# Antibody variants against a HEPN domain-containing protein

The target, a HEPN domain-containing protein from Bacillota: MNRMEKCGYWLMLSDYDLGTIDVLISGERWVYVAFLCQQAVERQLKAMYVYYTDAEPPKTHNVNFLFSKVTGHPAFLAEADNARFLERRNACEDFLMDVMFYYMSDYPFSYKNIAGRFVDASLALELYKKTKDMVAFLRSFLPPIEIPKIPS

The starting antibody Fv: VH: EVQLVQSGAEVKKPGASVKVSCKASGYTISDYIRHWVRQAPGQGLEWIGGIFSGFDFTYYRRKFQGRVTMTADTSTSTVYMELSSLRSEDTAVYYCARLVTLIHLGEDGRDYWGQGTLVTVSS VL: DVQVTQSPSSLSASVGDRVTITCRSSQSLRSLLYVSLLSWYLHKPGKAPQLLIYDVSSRASGVPDRFSGSGSGTDFTLTISSLQPEDFATYYCLQDSLGSLTFGQGTKVEIK

Backbone model:
Amino acid sequence: MNRMEKCGYWLMLSDYDLGTIDVLISGERWVYVAFLCQQAVERQLKAMYVYYTDAEPPKTHNVNFLFSKVTGHPAFLAEADNARFLERRNACEDFLMDVMFYYMSDYPFSYKNIAGRFVDASLALELYKKTKDMVAFLRSFLPPIEIPKIPS
Amino acid sequence: EVQLVQSGAEVKKPGASVKVSCKASGYTISDYIRHWVRQAPGQGLEWIGGIFSGFDFTYYRRKFQGRVTMTADTSTSTVYMELSSLRSEDTAVYYCARLVTLIHLGEDGRDYWGQGTLVTVSS
Amino acid sequence: DVQVTQSPSSLSASVGDRVTITCRSSQSLRSLLYVSLLSWYLHKPGKAPQLLIYDVSSRASGVPDRFSGSGSGTDFTLTISSLQPEDFATYYCLQDSLGSLTFGQGTKVEIK
């Protein structure tokens, strides 16, 4: 697959994650809403990584690292609307921090480290709203990409 | 017993880089975030960033983004902080620490700090 | 970004005095009921900072009971009920904003 086709595959996975979050909301599975928000953003960033670098994305869940590598790459800097990107860069970094923190909070380092303590319906819905906005913003820096259908 | 031991003092010229090490004993470094904090002469404490090697996760205060890199070597239980493009205002004592934070409230309410590393940037 | 402001920036006191230091955040964390994680530190020249209070009011291991913390929302207080000779130092609050940490500017407590 060329980089355009690989990019489309990652976008397909991100879109599938976003659709899955709607199901989790209807089932009131708030902690897992936060988990999938991280995954949807990660996959959107990996799509951009493949597109701009023409290389396989790092095997990482670190959305801050992926964001830094994509947005600092010469191809992105040369092609992107820098004024539009810089206007929102700080807000993007703040959001990626939040997403990554909630992702990590599901791991029990001790019995006092309980993710359910921090993620309720209100927080999960706000995080999901911001996730959709973040994904849309990041996607606006890609050309039209053909997104394959999920196999049945 | 948890201990954090840092590398020795450094003197650098503007534009250079410095890499400070922080060797841990008494716990598994991939289970906790390691934070870096500095204090410039006559200034307060300033958080630089943190590394959570168990999640391959690093995050930095915005003012340091692009100049700081944190890495970990689990085989030696050592965390590194590298600060590039040094300026005179980067002169400070740099601390590594394992802090009581939201993600790690801990069992005993106890921080662990390294002894500090003086980095002097002189023109 | 969250701004954290301490008050006063310095004070003079005598041994035995009751000392109160306040810390105000520009914004509460996401859930006021779950995320008022504010800590207090003591710092002396040439030494690493020492944790006094975590999670607003929880005393760190080995910290004397003359130190107490209180507060909620955006306003937090460290109280030293009877100042001792070893308590002359600079005090910092630290706000944990979902893993992003912000120190207050510090309060220097000096001998009168």

The site was largely helical. Heavy CDR-H2 lay across a hydrophobic patch including target Met97, Met100, Met104 and Phe109, CDR-H3 reached target Phe101 and Phe118, and light CDR-L3 sat against target Asp98, Phe101 and Tyr102. Numbering runs sequentially along each chain.

Every structure and outcome here reflects a computed view of the interface, not a laboratory measurement.

## Variant 1: heavy Phe57Tyr and light Arg30Trp

With heavy Phe57Tyr and light Arg30Trp, the target was predicted to be held about as tightly as before. The pose shifted, and heavy Tyr57 in CDR-H2 left target Met97, met Asn62 and hydrogen-bonded to Asn64. In CDR-L1, light Trp30 rested on target Phe95, whereas the arginine had only grazed Asp98 and Leu123. The starting sequence remained the working design.

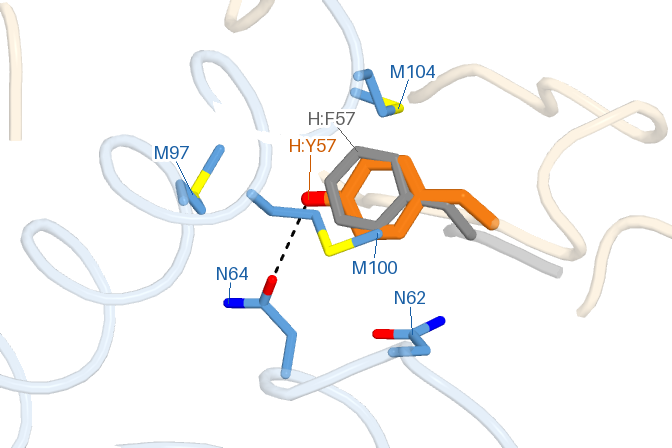
Heavy Phe57Tyr, old side chain gray and new orange, with target Asn62, Asn64, Met97, Met100 and Met104 in blue. Each close-up shows one of several predicted models, with close polar atoms joined by dashes; the text follows the consensus of the predictions, so the two can differ.

## Variant 2: light Tyr34Asn

Light Tyr34Asn left predicted affinity essentially as it was. This CDR-L1 tyrosine had only brushed target Phe118, and the shorter asparagine made no lasting contact, so there was probably little to lose. The change was not kept.

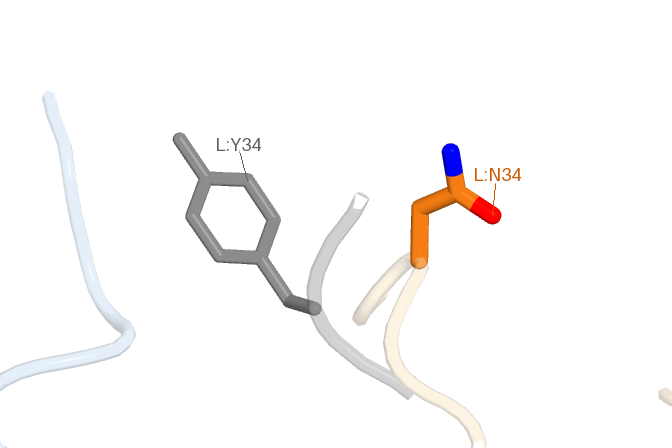
Light Tyr34Asn, with the old binder laid onto the new pose and no target residue near enough to draw.

## Variant 3: light Tyr34Phe

Computed affinity following light Tyr34Phe turned out about the same. Phenylalanine preserved the ring without its hydroxyl but found no steady partner. Neither ring nor hydroxyl seemed to contribute much, and the working design kept its tyrosine.

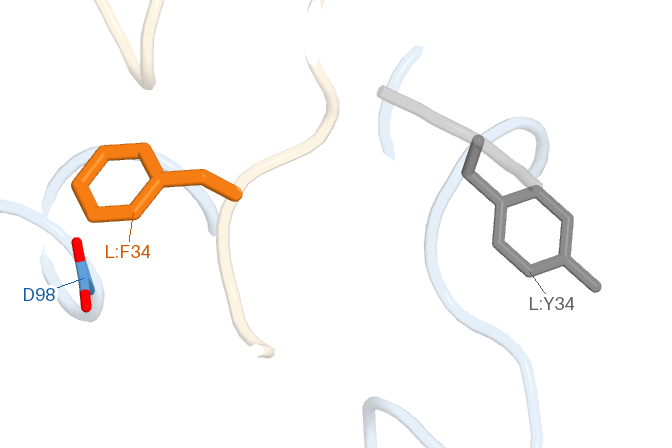
Light Tyr34Phe near target Asp98, with the old binder laid onto the new pose.

## Variant 4: heavy Arg34Met

Once heavy Arg34Met was made, the model had the target held more tightly. Neither side chain at this CDR-H1 position steadily touched the target, but heavy Phe57 gained contact with target Asn64, and light Leu32 with target Glu126. The effect was presumably indirect, with a neutral methionine perhaps sitting more comfortably beneath the loops. This became the working design.

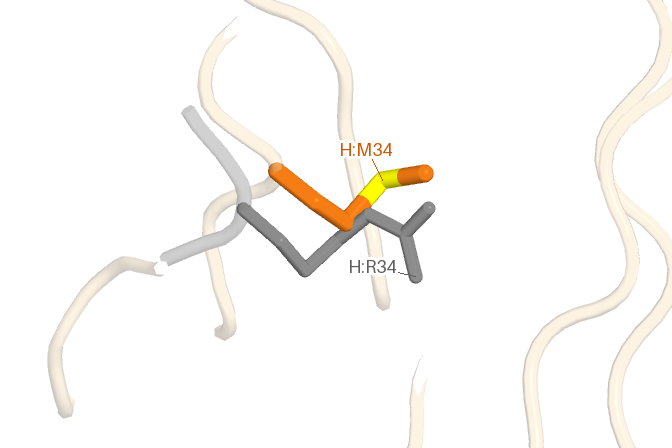
Heavy Arg34Met, with no target residue close enough to draw.

## Variant 5: light Asp55Tyr

Light Asp55Tyr weakened predicted affinity. The CDR-L2 aspartate had formed a salt bridge with target Arg117, which the uncharged tyrosine hardly reached. Heavy Ile103 also came away from target Met104. Losing the charge pair was the likeliest cost, and the aspartate stayed.

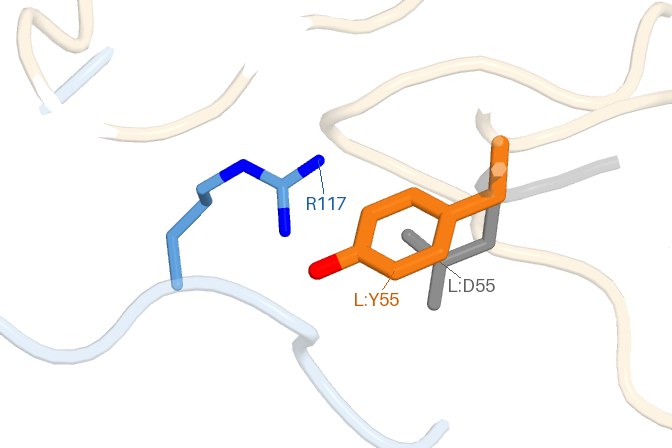
Light Asp55Tyr beside target Arg117.

## Variant 6: heavy Phe55Val and Tyr59Arg

Modelled affinity after heavy Phe55Val and Tyr59Arg, both in CDR-H2, came out lower. Valine retained target Met100, Met104 and Phe109 but lost the ring's contacts with Tyr103 and Tyr107. Heavy Arg59 stayed on target Met97 and added a salt bridge to Asp98, while both contacts gained in variant 4 disappeared. Lost aromatic packing may have outweighed the new bridge, though the changes were not tested apart. Neither was kept.

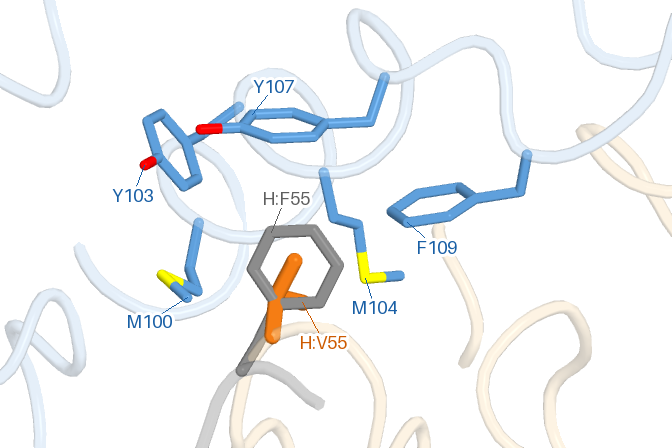
Heavy Phe55Val with target Met100, Tyr103, Met104, Tyr107 and Phe109.

## Variant 7: heavy His104Leu

With heavy His104Leu in CDR-H3, the expected grip on the target was weaker. Both side chains lay against target Phe109. Elsewhere, heavy Asp56 gained a hydrogen bond to target Thr60 and heavy Phe57 lost target Asn64. These contacts did not clearly explain the drop, and the histidine was retained.

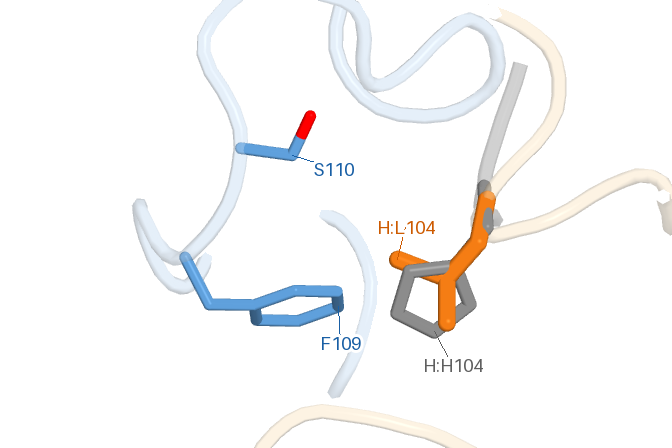
Heavy His104Leu with target Phe109 and Ser110.

## Variant 8: heavy Phe52Glu

Heavy Phe52Glu sharply reduced predicted affinity. The CDR-H2 phenylalanine had rested on target Met104 and Phe109, a greasy surface where a carboxylate would probably be costly to bury. The variant could not be placed reliably on the target, so its contacts remained uncertain. It was set aside.

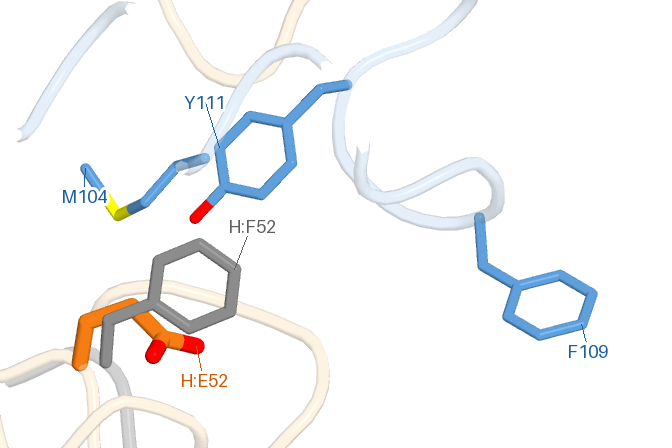
Heavy Phe52Glu with target Met104, Phe109 and Tyr111.

## Variant 9: light Ser100Arg

Computed affinity following light Ser100Arg was higher. The CDR-L3 serine had no steady partner, whereas arginine lay along target Met97 and formed a salt bridge with Asp98. A long aliphatic stem with a positive tip plausibly suited this meeting of hydrophobic and acidic surface. Heavy Glu107 also gained a backbone hydrogen bond to target Lys112, while light Leu33 lost target Leu123. The change joined the working design.

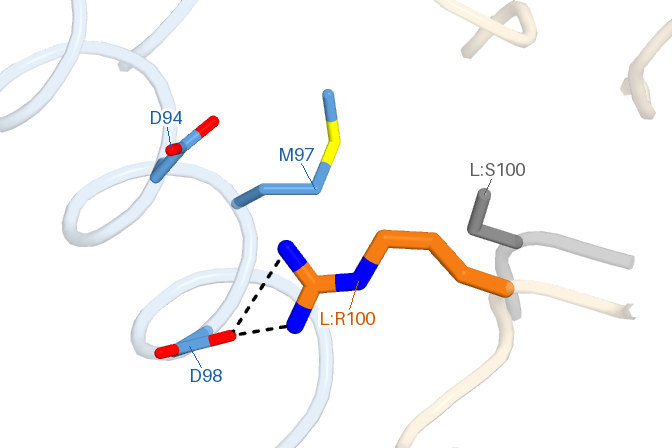
Light Ser100Arg with target Asp94, Met97 and Asp98.

## Variant 10: heavy Phe57Glu

With heavy Phe57Glu, the target was predicted to be held far more weakly. Glutamate kept target Met100 and Met104 but gave up Asn62, Asn64 and Met97. New hydrogen bonds formed nearby, yet light Asp55 lost its bridge to target Arg117, and light Asp1 approached the like-charged target Asp94. Replacing the ring with a charge apparently unsettled the wider interface, and the change was dropped.

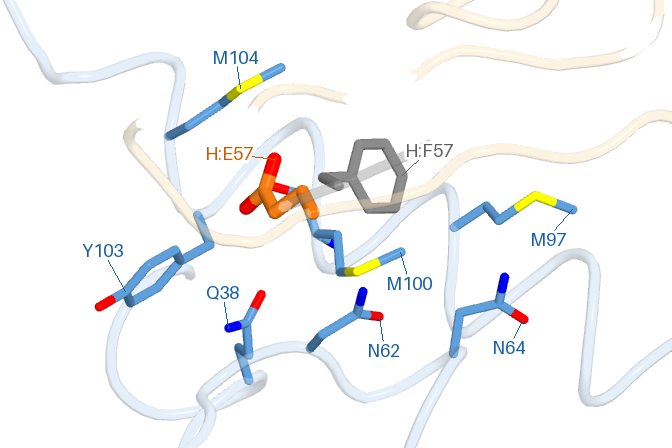
Heavy Phe57Glu with target Gln38, Asn62, Asn64, Met97, Met100, Tyr103 and Met104.

## Variant 11: heavy Leu102Phe and His104Leu

Heavy Leu102Phe with His104Leu left modelled affinity about where it was. In CDR-H3, heavy Phe102 kept target Phe118 and added Tyr102 and Ser105, while heavy Leu104 left target Phe109 and merely skimmed Asn113. The larger ring may have offset the penalty seen in variant 7, although the working design had changed since then. The pair was not adopted.

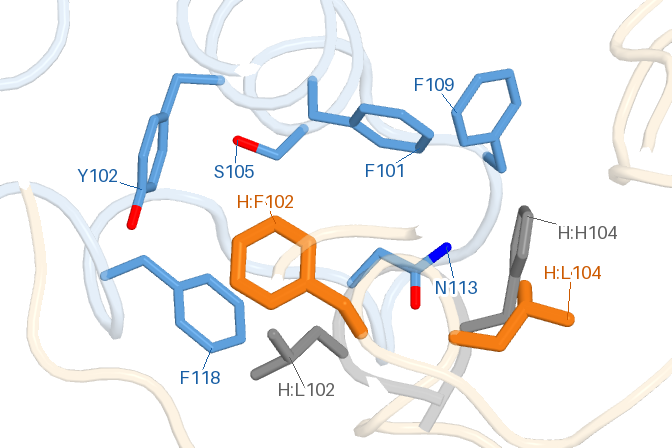
Heavy Leu102Phe and His104Leu with target Phe101, Tyr102, Ser105, Phe109, Asn113 and Phe118.

## Variant 12: heavy Tyr59Phe

Predicted affinity after heavy Tyr59Phe proved much the same. Either ring covered target Met97, suggesting that the hydroxyl was dispensable. The backbone hydrogen bond between heavy Glu107 and target Lys112 went without evident cost. The tyrosine stayed.

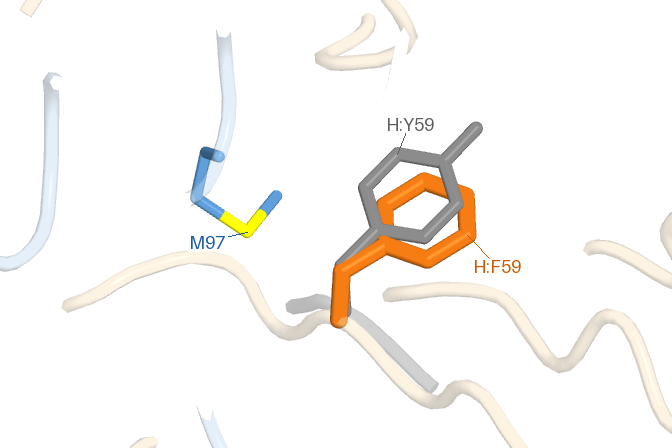
Heavy Tyr59Phe beside target Met97.

## Variant 13: heavy Leu105Thr

With heavy Leu105Thr, the computed hold on the target was about equally tight. The CDR-H3 leucine had leaned on target Arg117, while the smaller threonine only grazed Arg117 and Lys112. That packing seemed to matter little, and the working design was unchanged.

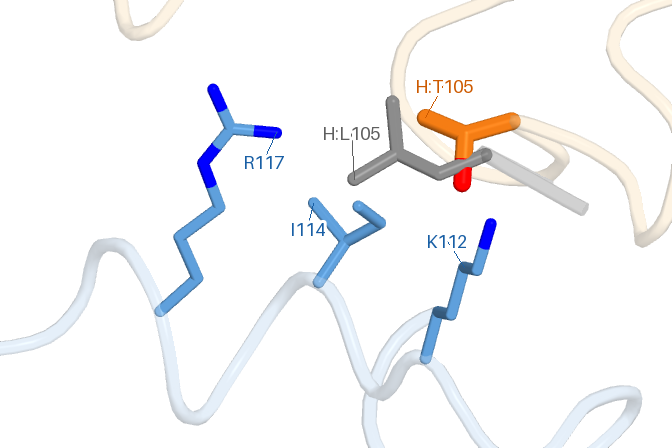
Heavy Leu105Thr with target Lys112, Ile114 and Arg117.

## Variant 14: light Arg30Lys and Tyr34Arg

Light Arg30Lys with Tyr34Arg improved predicted affinity. Light position 30 had no steady contact before or after, but light Arg34, unlike the tyrosine, met target Asp98 in a salt bridge. Light Leu33 gained target Phe95 and Leu123, and heavy Asp31 reached target Phe109, while losses included the bridge from heavy Arg62 to target Glu93. The new charge pair was the more obvious explanation, but no variant isolated it. Both changes were carried forward.

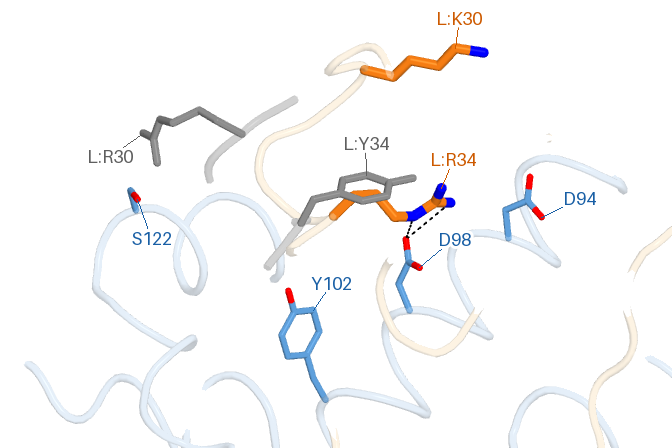
Light Tyr34Arg and Arg30Lys with target Asp94, Asp98, Tyr102 and Ser122.

## Variant 15: heavy Phe57Ile

Modelled affinity following heavy Phe57Ile turned out far lower. Isoleucine held target Met100 and Met104 but lost Met97 and Phe101, and heavy Asp56 lost its backbone hydrogen bond to target Asn62. Since glutamate had also fared badly and tyrosine had been tolerated within a pair, the position seemed to need an aromatic ring beyond mere hydrophobicity. Phenylalanine stayed.

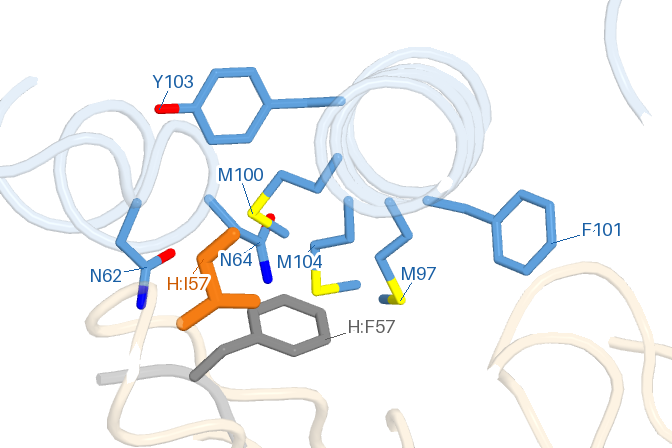
Heavy Phe57Ile with target Asn62, Asn64, Met97, Met100, Phe101, Tyr103 and Met104.

## Variant 16: light Leu33Phe

With light Leu33Phe, the target was expected to be held more weakly. The CDR-L1 leucine had nestled among target Phe95, Leu123, Glu126, Leu127 and Lys130, with a backbone hydrogen bond to Tyr102. Phenylalanine only brushed target Ser105, and neighboring light Arg34 and Val35 lost packing too. The ring was probably too bulky for that niche, and it was not kept.

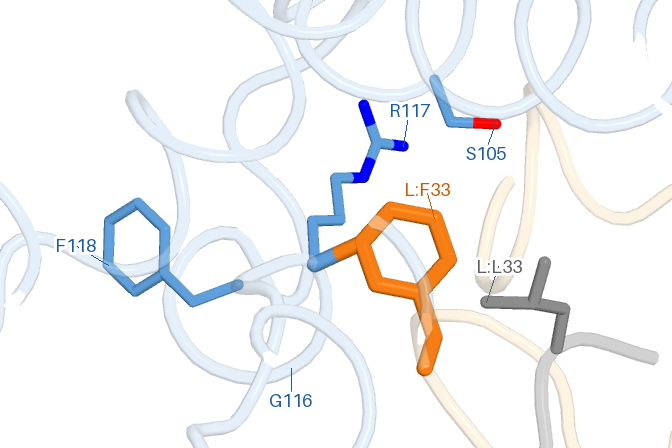
Light Leu33Phe with target Ser105, Gly116, Arg117 and Phe118, the old binder laid onto the new pose.

## Variant 17: light Val35Ile

Light Val35Ile made little difference to predicted affinity. This CDR-L1 residue kept target Phe118 and, one carbon larger, also reached Leu123. There appeared to be room for the addition but little reward, so the valine remained.

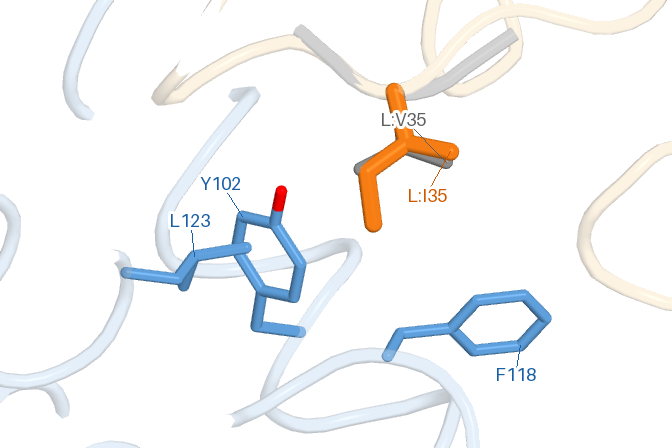
Light Val35Ile with target Tyr102, Phe118 and Leu123.

## The final design and what the target wants

The best design was variant 14, carrying heavy Arg34Met and light Arg30Lys, Tyr34Arg and Ser100Arg. Its predicted binding was far better than that of the starting Fv, and its interface was modelled with confidence.

Its sequence: VH: EVQLVQSGAEVKKPGASVKVSCKASGYTISDYIMHWVRQAPGQGLEWIGGIFSGFDFTYYRRKFQGRVTMTADTSTSTVYMELSSLRSEDTAVYYCARLVTLIHLGEDGRDYWGQGTLVTVSS VL: DVQVTQSPSSLSASVGDRVTITCRSSQSLKSLLRVSLLSWYLHKPGKAPQLLIYDVSSRASGVPDRFSGSGSGTDFTLTISSLQPEDFATYYCLQDSLGRLTFGQGTKVEIK

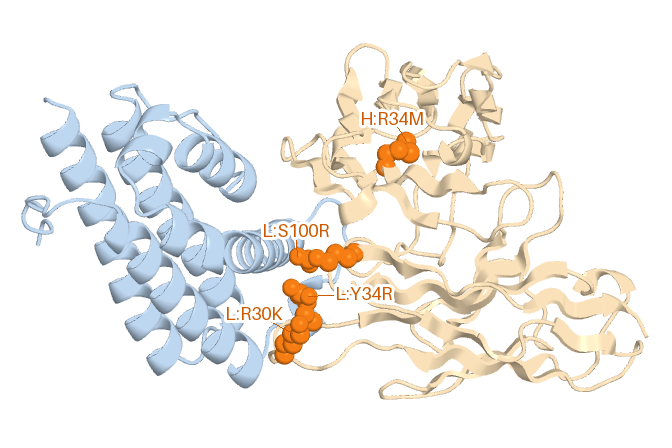
The whole final complex, target pale blue and binder pale orange, with side chains that differ from the start as orange spheres.

The predictions favored an aromatic CDR-H2, with heavy Phe52, Phe55 and Phe57 gathered around target Met104 and its hydrophobic neighbors. The evidence was strongest at heavy 57 and 52, since heavy 55 was changed only within a pair. They also preferred leucine at light 33, against target Phe95 and Leu123, histidine over leucine at heavy 104, and methionine over arginine at heavy 34, away from the contact surface.

Around that core they favored complementary charge. Light Arg100 paired with target Asp98, as did light Arg34, whose separate contribution was less certain, and light Asp55 paired with target Arg117.

The changes to avoid, by these predictions, were acids at heavy 52 or 57, loss of the ring at heavy 57, a bulky aromatic at light 33 and loss of the acid at light 55. Modest changes at heavy 59, heavy 105 and light 35 were tolerated, but an extra contact alone did not ensure higher predicted affinity.